# Mutating a minibinder against enterobactin synthase component D

The target is enterobactin synthase component D from Bradyrhizobium, possibly just one domain of the full protein.

Target sequence: MYRQIARGAQPAQPNPHGLSQRVCYHSLHNTDAAFTLPLSPVTRSRLPQALRYATQKRQREFLAGRWCAEEALQCLGAGSTHIAMAEDRAPIWPDGVVGSITHTGDFAAAAVAWAADIAGVGIDSEQIIDPAAARDIADVCMVDEATLFKPAHGRSFCEFCTFVFSAKEAVFKCLFPLTRKFLEFSDVRITSLDWNRRYFTWTTASEYIGTGRLSLADGFVHTSVELSSLTTIAE

The site spans helices, strands and loops, mixing aromatic surfaces with charged side chains. The binder is a 74-residue miniprotein that meets it with two helices and a C-terminal tail.

Starting binder: MSKEIYKLFIKKLEILELIIEFLENELEEMDDDDDDDSKIIKKIIKFLEKEYENIDDDMDRYFFKNGFFKIDFF

Modelled complex:
């Protein structure tokens, strides 16, 4: 029975970021419909003081991301779903939790895990960019990653540039809570990419090395980085 | 370097937040929501909200143009 069901059943739907089972993940599509503008006074009263006078579009992005994060924290079994905001506006996760939040267009998502299981997590999602934006990313965000682009792989240069931008964002989001170091895009190097196996490797300015996951779905690039520990480049 | 620049942009936004909050409190204390003074204050608030959006957009563009990662409010 189970073998026949598995053959005829829809496959399990992995989260698009390729996160391990120890990570709890939640996403929200169609955020414009979920948080119709103008936001109600009750909804706006839930905003932190730092966002009180932000545009309602930005307030909606925050609410959608924090909704996803609270759902993910509940699935994790965290004792609190409260996420404070630091002076630099980064999230302050509940004790013993690591997490990452992303938003782009009409999409938001969050990933959380116990710090005892996962030392750091970063996620990013990006709508695939147009050719003008791709040239800007190649000029601004790449060191030598252009050499990873191979037309024979069947992906456009726009998809590749979107990936590089997103992957570097995921690396930064993963590392910043651990190191508190501000990085530049040129401090992060994507060193390999495999579209079919959905992974990439990265380094930072001779300090750290790691892997990440990627997927393309529905006009988005999704990336993630998980660390069991910080790994340095040996000298 | 990007840390200090980030802090400066955040400070500009915080100053605007304080000014808008002051003007909203002034509106709340006024007896007639339709008088000329209240209409002027409402226009000033709308202008400052637009300036808030402009500064936020400028921060995004500046950080991207210089290859800096931006800390988001997530």
């Amino acid at each position: 029975m189970y073998r026949q069901i598995a053959r005829g059943a829809q496959p399990a739907q992995p989260n698009p970021h390729g996160l391990s089972q120890r990570v709890c993940y939640h996403s929200l599509h169609n955020t414009d419909a979920a948080f119709t503008l103008p936001l109600s006074p009750v909804t706006r009263s839930r905003l932190p003081q730092a966002l009180r006078y932000a545009t309602q579009k930005r307030q909606r992005e925050f609410l959608a991301g924090r909704w996803c994060a609270e759902e993910a924290l509940q699935c994790l079994g965290a004792g609190s779903t409260h996420i404070a905001m630091a002076e630099d506006r980064a999230p302050i996760w509940p004790d013993g939790v690591v997490g990452s939040i992303t938003h782009t267009g009409d999409f938001a998502a969050a990933a959380v895990a116990w710090a005892a299981d996962i030392a750091g997590v970063g996620i990013d999602s990006e709508q695939i960019i147009d050719p003008a934006a791709a040239r800007d990313i190649a000029d601004v965000c790449m060191v030598d990653e252009a050499t990873l682009f191979k037309p024979a792989h069947g992906r456009s240069f726009c998809e590749f540039c979107t990936f590089v931008f997103s992957a570097k964002e995921a690396v930064f989001k993963c590392l910043f809570p651990l190191t508190r170091k501000f990085l530049e895009f040129s401090d992060v190097r994507i060193t390999s990419l495999d579209w079919n196996r959905r992974y990439f490797t990265w380094t930072t300015a001779s300090e750290y090395i790691g892997t990440g996951r990627l997927s393309l779905a529905d006009g988005f690039v999704h990336t993630s980085v998980e660390l069991s520990s910080l790994t340095t480049i040996a000298e | 370097m990007s840390k200090e620049i980030y802090k400066l942009f955040i400070k500009k936004l915080e100053i605007l937040e304080l000014i808008i909050e002051f003007l909203e409190n002034e509106l709340e204390e006024m007896d007639d929501d339709d008088d000329d003074d209240s209409k002027i204050i409402k226009k000033i608030i709308k202008f400052l909200e637009k300036e808030y959006e402009n500064i936020d957009d400028d921060m995004d563009r500046y950080f991207f143009k210089n290859g800096f990662f931006k800390i988001d409010f997530f």

At the outset, both binder helices lie against the target loop bearing Y53, near the target's R52, R58 and R89. The binder's tail reaches across to the target's F172, F176 and F182 and pairs with the backbone at L183 and F185.

All structures and binding effects described here are inferred by computation, not observed in experiments. Each variant is built on the best design so far, the working design, and compared with it.

## E17W

The first variant, E17W, comes out behind in the prediction. In helix 1, the binder's E17 rests against the target's Y53 and forms a salt bridge with R89. Tryptophan keeps the Y53 contact and reaches Q49, but cannot pair with the arginine. In the tail, binder D72 gains a salt bridge to target R58, while binder I71 leaves target A90. Either the lost charge or the added bulk could be responsible, and this variant cannot separate them.

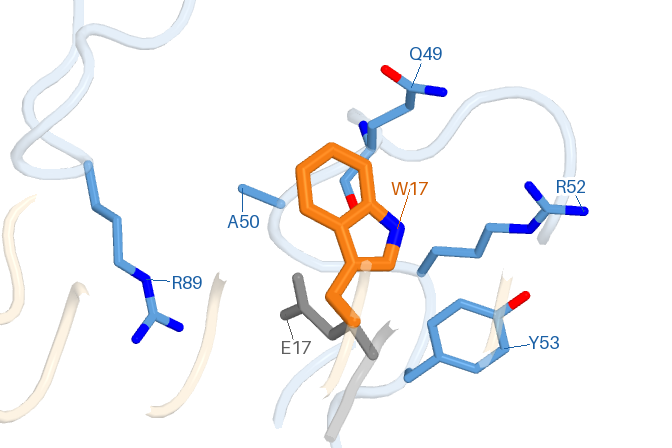
E17W beside target Q49, A50, R52, Y53 and R89, with the old side chain gray, the new one orange and target residues blue. Throughout, dashed lines are the polar contacts of just the one model drawn; only those that persist from model to model count as bonds in the text.

## D72S

With D72S in the tail, the prediction puts the variant behind. The aspartate only grazes the target's R89 and A90, and serine grazes R89 alone. Other contacts go too: binder Y6 with target F182, binder I71 with target A90, and binder F74 with target E61. The aspartate may help position the tail among the nearby arginines, though its own contacts explain little. The starting sequence remains the working design.

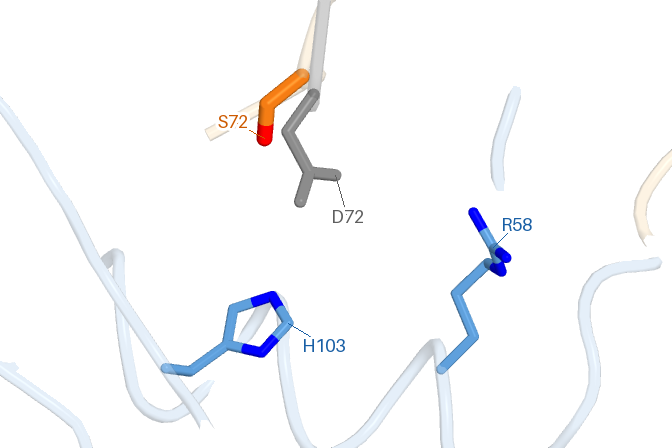
D72S with target R58 and H103.

## G67M

G67M falls far behind in the prediction. The binder's G67, in the loop after helix 2, makes a backbone-to-backbone hydrogen bond with the target's F185. With methionine there, the complex cannot be modelled reliably, so there are no new contacts to read. Glycine permits close approaches and backbone angles that other residues disfavor, and this turn probably needs that freedom. The glycine stays.

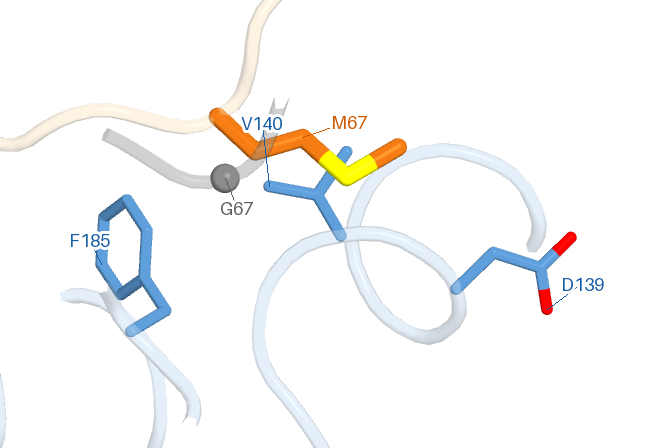
G67M with target D139, V140 and F185.

## I20Y

The prediction has I20Y level with the working design. Isoleucine and tyrosine both lie against the target's Y53 from helix 1, and binder F74 adds a contact with target L51. An aromatic partner for Y53 apparently offers nothing beyond what isoleucine supplies, and the mutation is not kept.

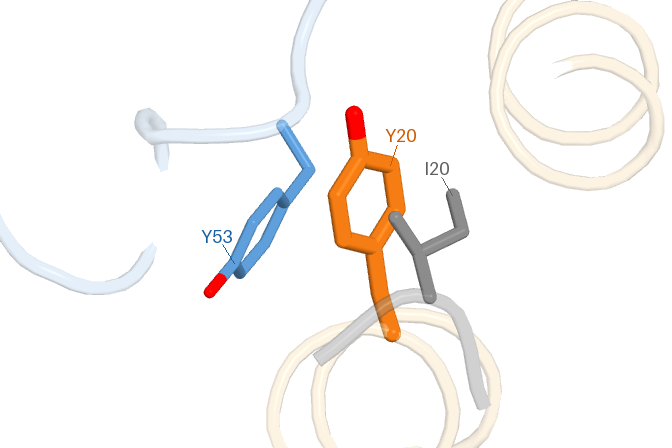
I20Y with target Y53.

## E53Q

In helix 2, E53Q comes out ahead in the prediction. The binder's glutamate touches only the target's T55. Glutamine retains that contact, adds A54 and hydrogen-bonds to the backbone of the target's Y53. Its amide can donate a hydrogen bond to a carbonyl, which a carboxylate cannot, and that plausibly explains the gain.

The tail shifts too. Binder D72 pairs with target R58, binder F73 leaves target L51 and R58, and binder F74 leaves target E61. E53Q enters the working design.

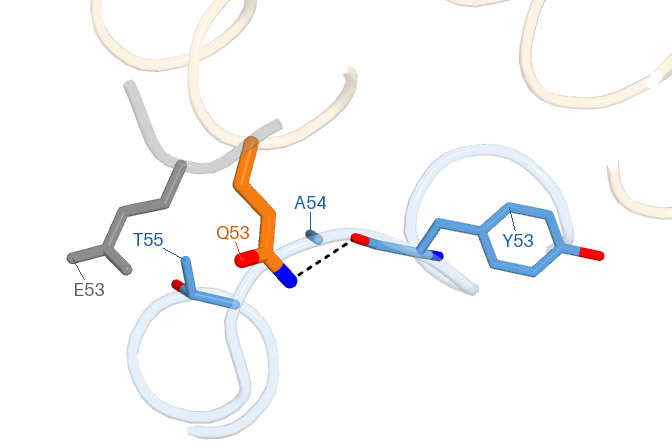
E53Q with target Y53, A54 and T55.

## Y6H, L18N and F73D

Together, Y6H, L18N and F73D move the design ahead in the prediction. In helix 1, histidine does what tyrosine did, touching the target's D88 and F182 and hydrogen-bonding to the D88 backbone. The binder's L18 has no consistent partner, and asparagine merely brushes the target's Q49.

The larger change is in the tail. The binder's F73, by now against the target's A90 and P91, becomes an aspartate that contacts F62 and forms a salt bridge with R66. Binder F74 gains a backbone hydrogen bond to target S100, while binder D72 loses its bridge to target R58. Pairing an acid with R66 is an attractive explanation, but no mutation is isolated here. All three are carried forward.

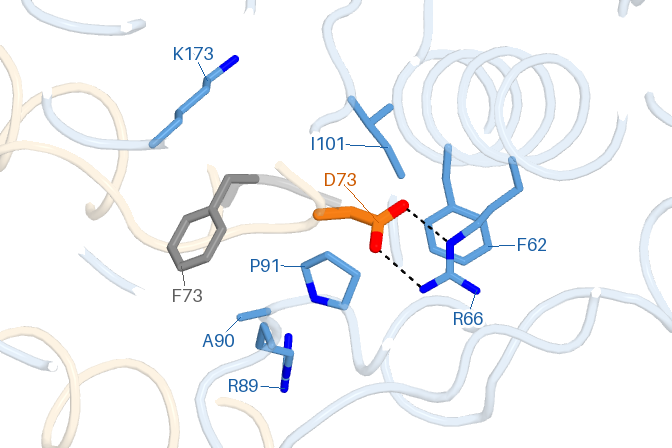
F73D with target F62, R66, R89, A90, P91, I101 and K173.

## F74M

At the C-terminus, F74M leaves the prediction essentially unchanged. The binder's F74 now lies against the target's F172, K173 and F176, with its backbone hydrogen-bonded to S100 and I101. Methionine preserves all this and reaches P177, while binder D72 and D73 gain contacts with target R89. A flexible hydrophobic chain seems to serve as well as a ring. The working design keeps phenylalanine.

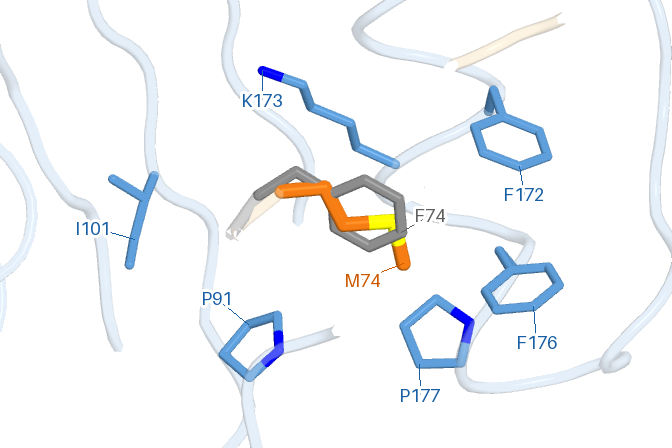
F74M with target P91, I101, F172, K173, F176 and P177.

## E49W, I71T and D73E

The variant combining E49W, I71T and D73E ends up behind in the prediction. In helix 2, tryptophan extends the glutamate's contact with the target's Y53 to Q49 and A50. In the tail, threonine keeps isoleucine's contacts with the target's F172, F176 and F182 but loses D88 and A90. Glutamate at 73 retains target F62 and the R66 salt bridge, adding a backbone hydrogen bond to H103.

Helix 1 also changes its footing. Binder H6 leaves target D88, binder I10 leaves target R89, and binder E14 comes close to the like-charged target E87. Binder E24 and K46 gain contacts with target Q49 and Y53, respectively. A hydroxyl among phenylalanines may be costly, but the blame cannot be assigned to one mutation. None is kept.

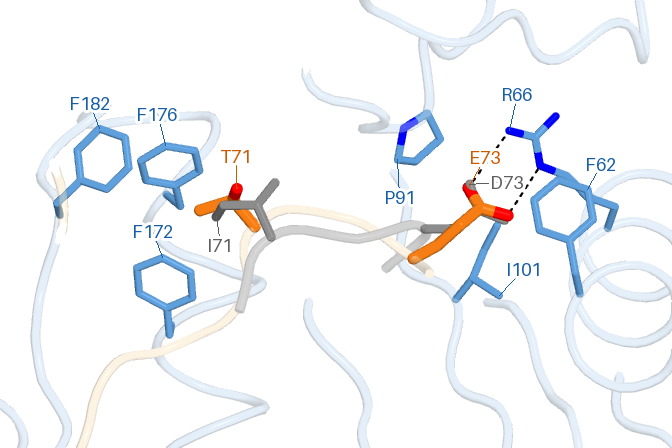
I71T and D73E with target F62, R66, P91, I101, F172, F176 and F182.

## Y52F

Y52F draws level in the prediction. The binder's Y52, in helix 2, rests against the target's Y53 and A54 and hydrogen-bonds to the A50 backbone. Phenylalanine loses the bond and keeps the packing, suggesting that the ring does the useful work. Tyrosine stays.

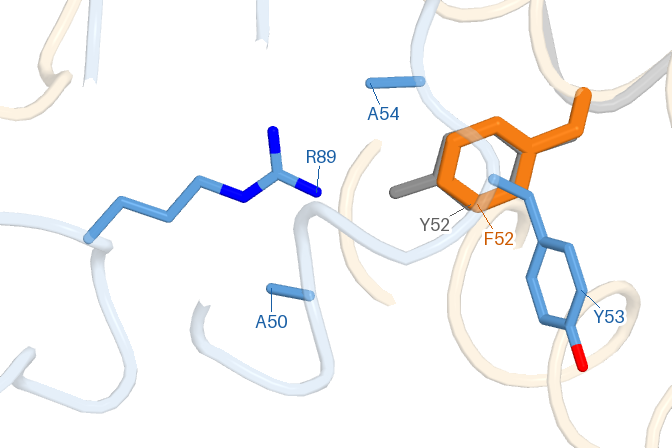
Y52F with target A50, Y53, A54 and R89.

## E17T

The prediction places E17T ahead of the working design. Threonine gives up the glutamate's salt bridge to the target's R89, keeps Y53 and adds Q49, while binder D72 regains its bridge to target R58.

These contact changes closely resemble those of E17W, which fell behind, so contacts alone do not explain the difference. The R89 bridge looks dispensable here, and a small side chain may fit against the Y53 loop better than a bulky one, although the two were tried in different backgrounds. E17T is carried forward.

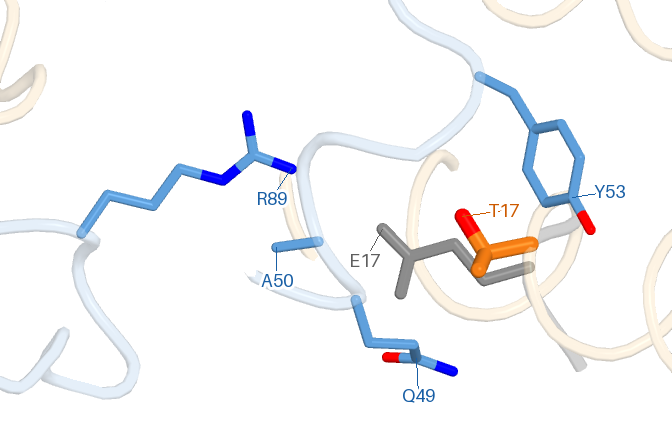
E17T with target Q49, A50, Y53 and R89.

## I20A, E21M and I71V

I20A, E21M and I71V jointly come out ahead in the prediction. Alanine at 20 still touches the target's Y53. Next to it, the binder's E21 had contacted the target's Q49 and Y53, hydrogen-bonding to Q49 and forming a salt bridge with R52. Methionine trades those polar interactions for packing along all three residues and a backbone hydrogen bond to Y53. Binder E24 takes up the bridge to target R52.

In the tail, valine keeps all of isoleucine's partners on the target, including D88 and A90, which threonine had lost. Binder F69 regains its backbone bond to target L183. Helix 1 may settle more snugly around the Y53 loop, but the credit belongs to the set, which joins the working design.

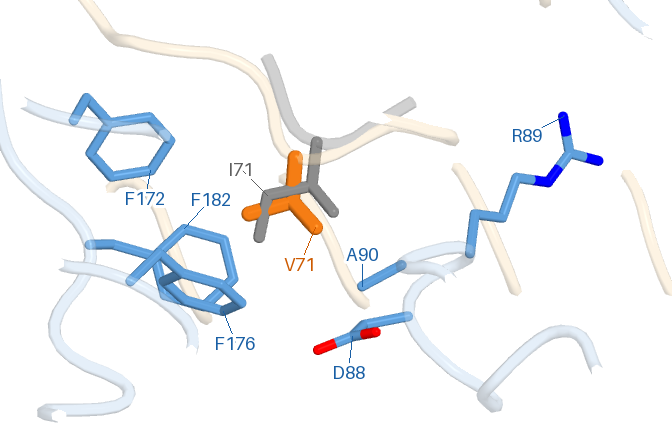
I71V with target D88, R89, A90, F172, F176 and F182.

## Y52F in the updated design

On this background, Y52F is neither ahead nor behind in the prediction. The tyrosine now hydrogen-bonds to the target's R89 as well as the A50 backbone. Phenylalanine forfeits both bonds but still lies against the target's Y53 and A54, again suggesting that the hydroxyl adds little. The mutation is not adopted.

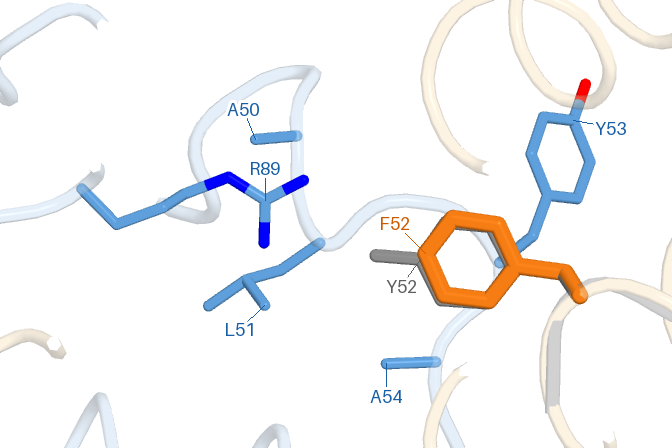
Y52F with target A50, L51, Y53, A54 and R89.

## K3E, I10L and F74M

Combining K3E, I10L and F74M gives a predicted tie. Binder residue 3 touches the target's F182 with either charge, probably through its aliphatic stem. Leucine at 10 keeps target R89 and adds D88, and methionine at 74 reproduces phenylalanine's contacts. The salt bridge to target R58 passes from binder D72 to D60. The working design stays as it is.

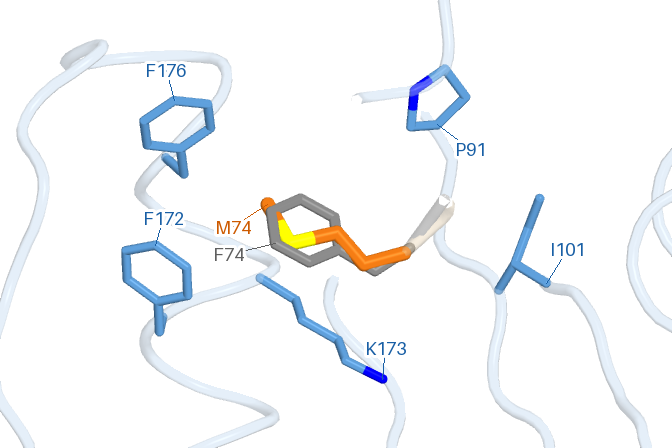
F74M with target P91, I101, F172, K173 and F176.

## S2A, E49T and D56E

S2A, E49T and D56E together finish about even in the prediction. Alanine at 2 makes fuller contact with the target's F182 than serine did, and threonine at 49 keeps the contact with target Y53. In helix 2, the binder's D56 only skims the target's R58 and R89, whereas the longer glutamate forms a salt bridge with R89. That bridge brings no evident net benefit, perhaps because exposed ion pairs compete with water. The set is left out.

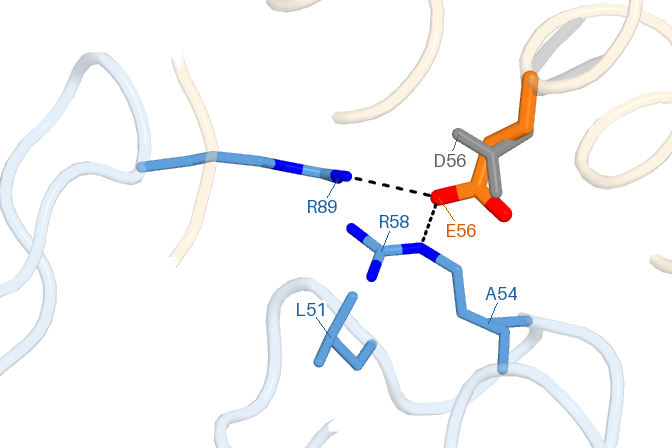
D56E with target L51, A54, R58 and R89.

## F74M in the updated design

Tried alone here, F74M keeps pace with the working design in the prediction. Methionine holds phenylalanine's contacts with the target's F172, K173 and F176 and the backbone bond to I101, but loses the bond to S100. Binder D73 loses its backbone bond to target R89, and binder D60 replaces D72 at target R58. These polar details appear able to shift at little cost. Phenylalanine is retained.

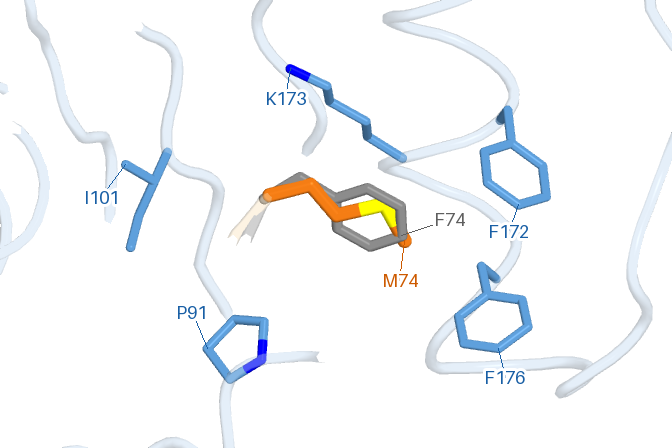
F74M with target P91, I101, F172, K173 and F176.

## E49T

By itself, E49T makes no appreciable difference to the prediction. Glutamate and threonine both touch the target's Y53, so neither length nor charge seems important for this contact. The mutation is not carried forward.

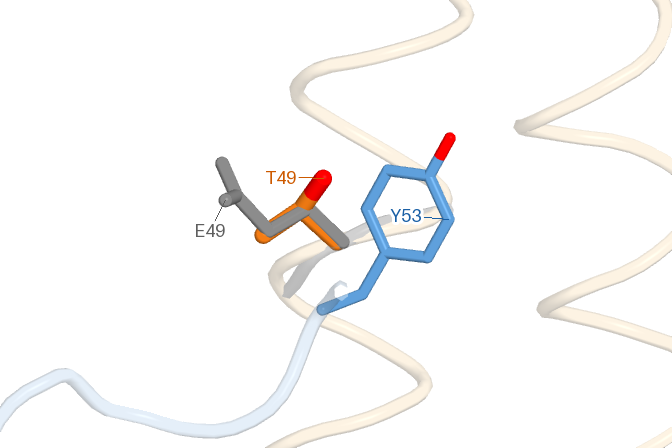
E49T with target Y53.

## The final design

The best design carries Y6H, E17T, L18N, I20A, E21M, E53Q, I71V and F73D. It comes out far ahead of the start in the prediction, and its interface is modelled with confidence.

Final binder: MSKEIHKLFIKKLEILTNIAMFLENELEEMDDDDDDDSKIIKKIIKFLEKEYQNIDDDMDRYFFKNGFFKVDDF

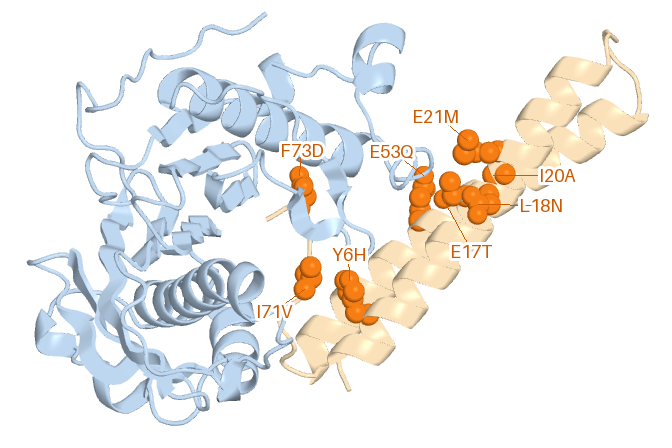
The final complex, with the target pale blue, the binder pale orange and side chains that differ from the start as orange spheres.

## What this target wants from a binder

Around the target's Y53 loop, the predictions favor a small residue such as threonine at binder position 17 and glutamine at 53, the two gains shown by single mutations. Either tyrosine or phenylalanine serves at 52. Alanine at 20 and methionine at 21 are supported only as part of a set, with binder E24 pairing with target R52. Binder positions 3, 6 and 10 cover the target's F182, D88 and R89 and tolerate the substitutions tried in combination.

In the tail, the predictions favor keeping glycine at 67 and offering hydrophobic side chains to the surface around the target's F172 and F176: valine or isoleucine at 71, and phenylalanine or methionine at 74. Binder F69 also sits extensively against the target, though it was never varied. Aspartates at binder positions 72 and 73 complement the target's R58 and R66, the latter supported only in combination.

The predictions argue most strongly against methionine at 67, and also against tryptophan at 17, serine at 72 and the combination of E49W, I71T and D73E. An extra salt bridge or hydrogen bond does not by itself promise better predicted binding.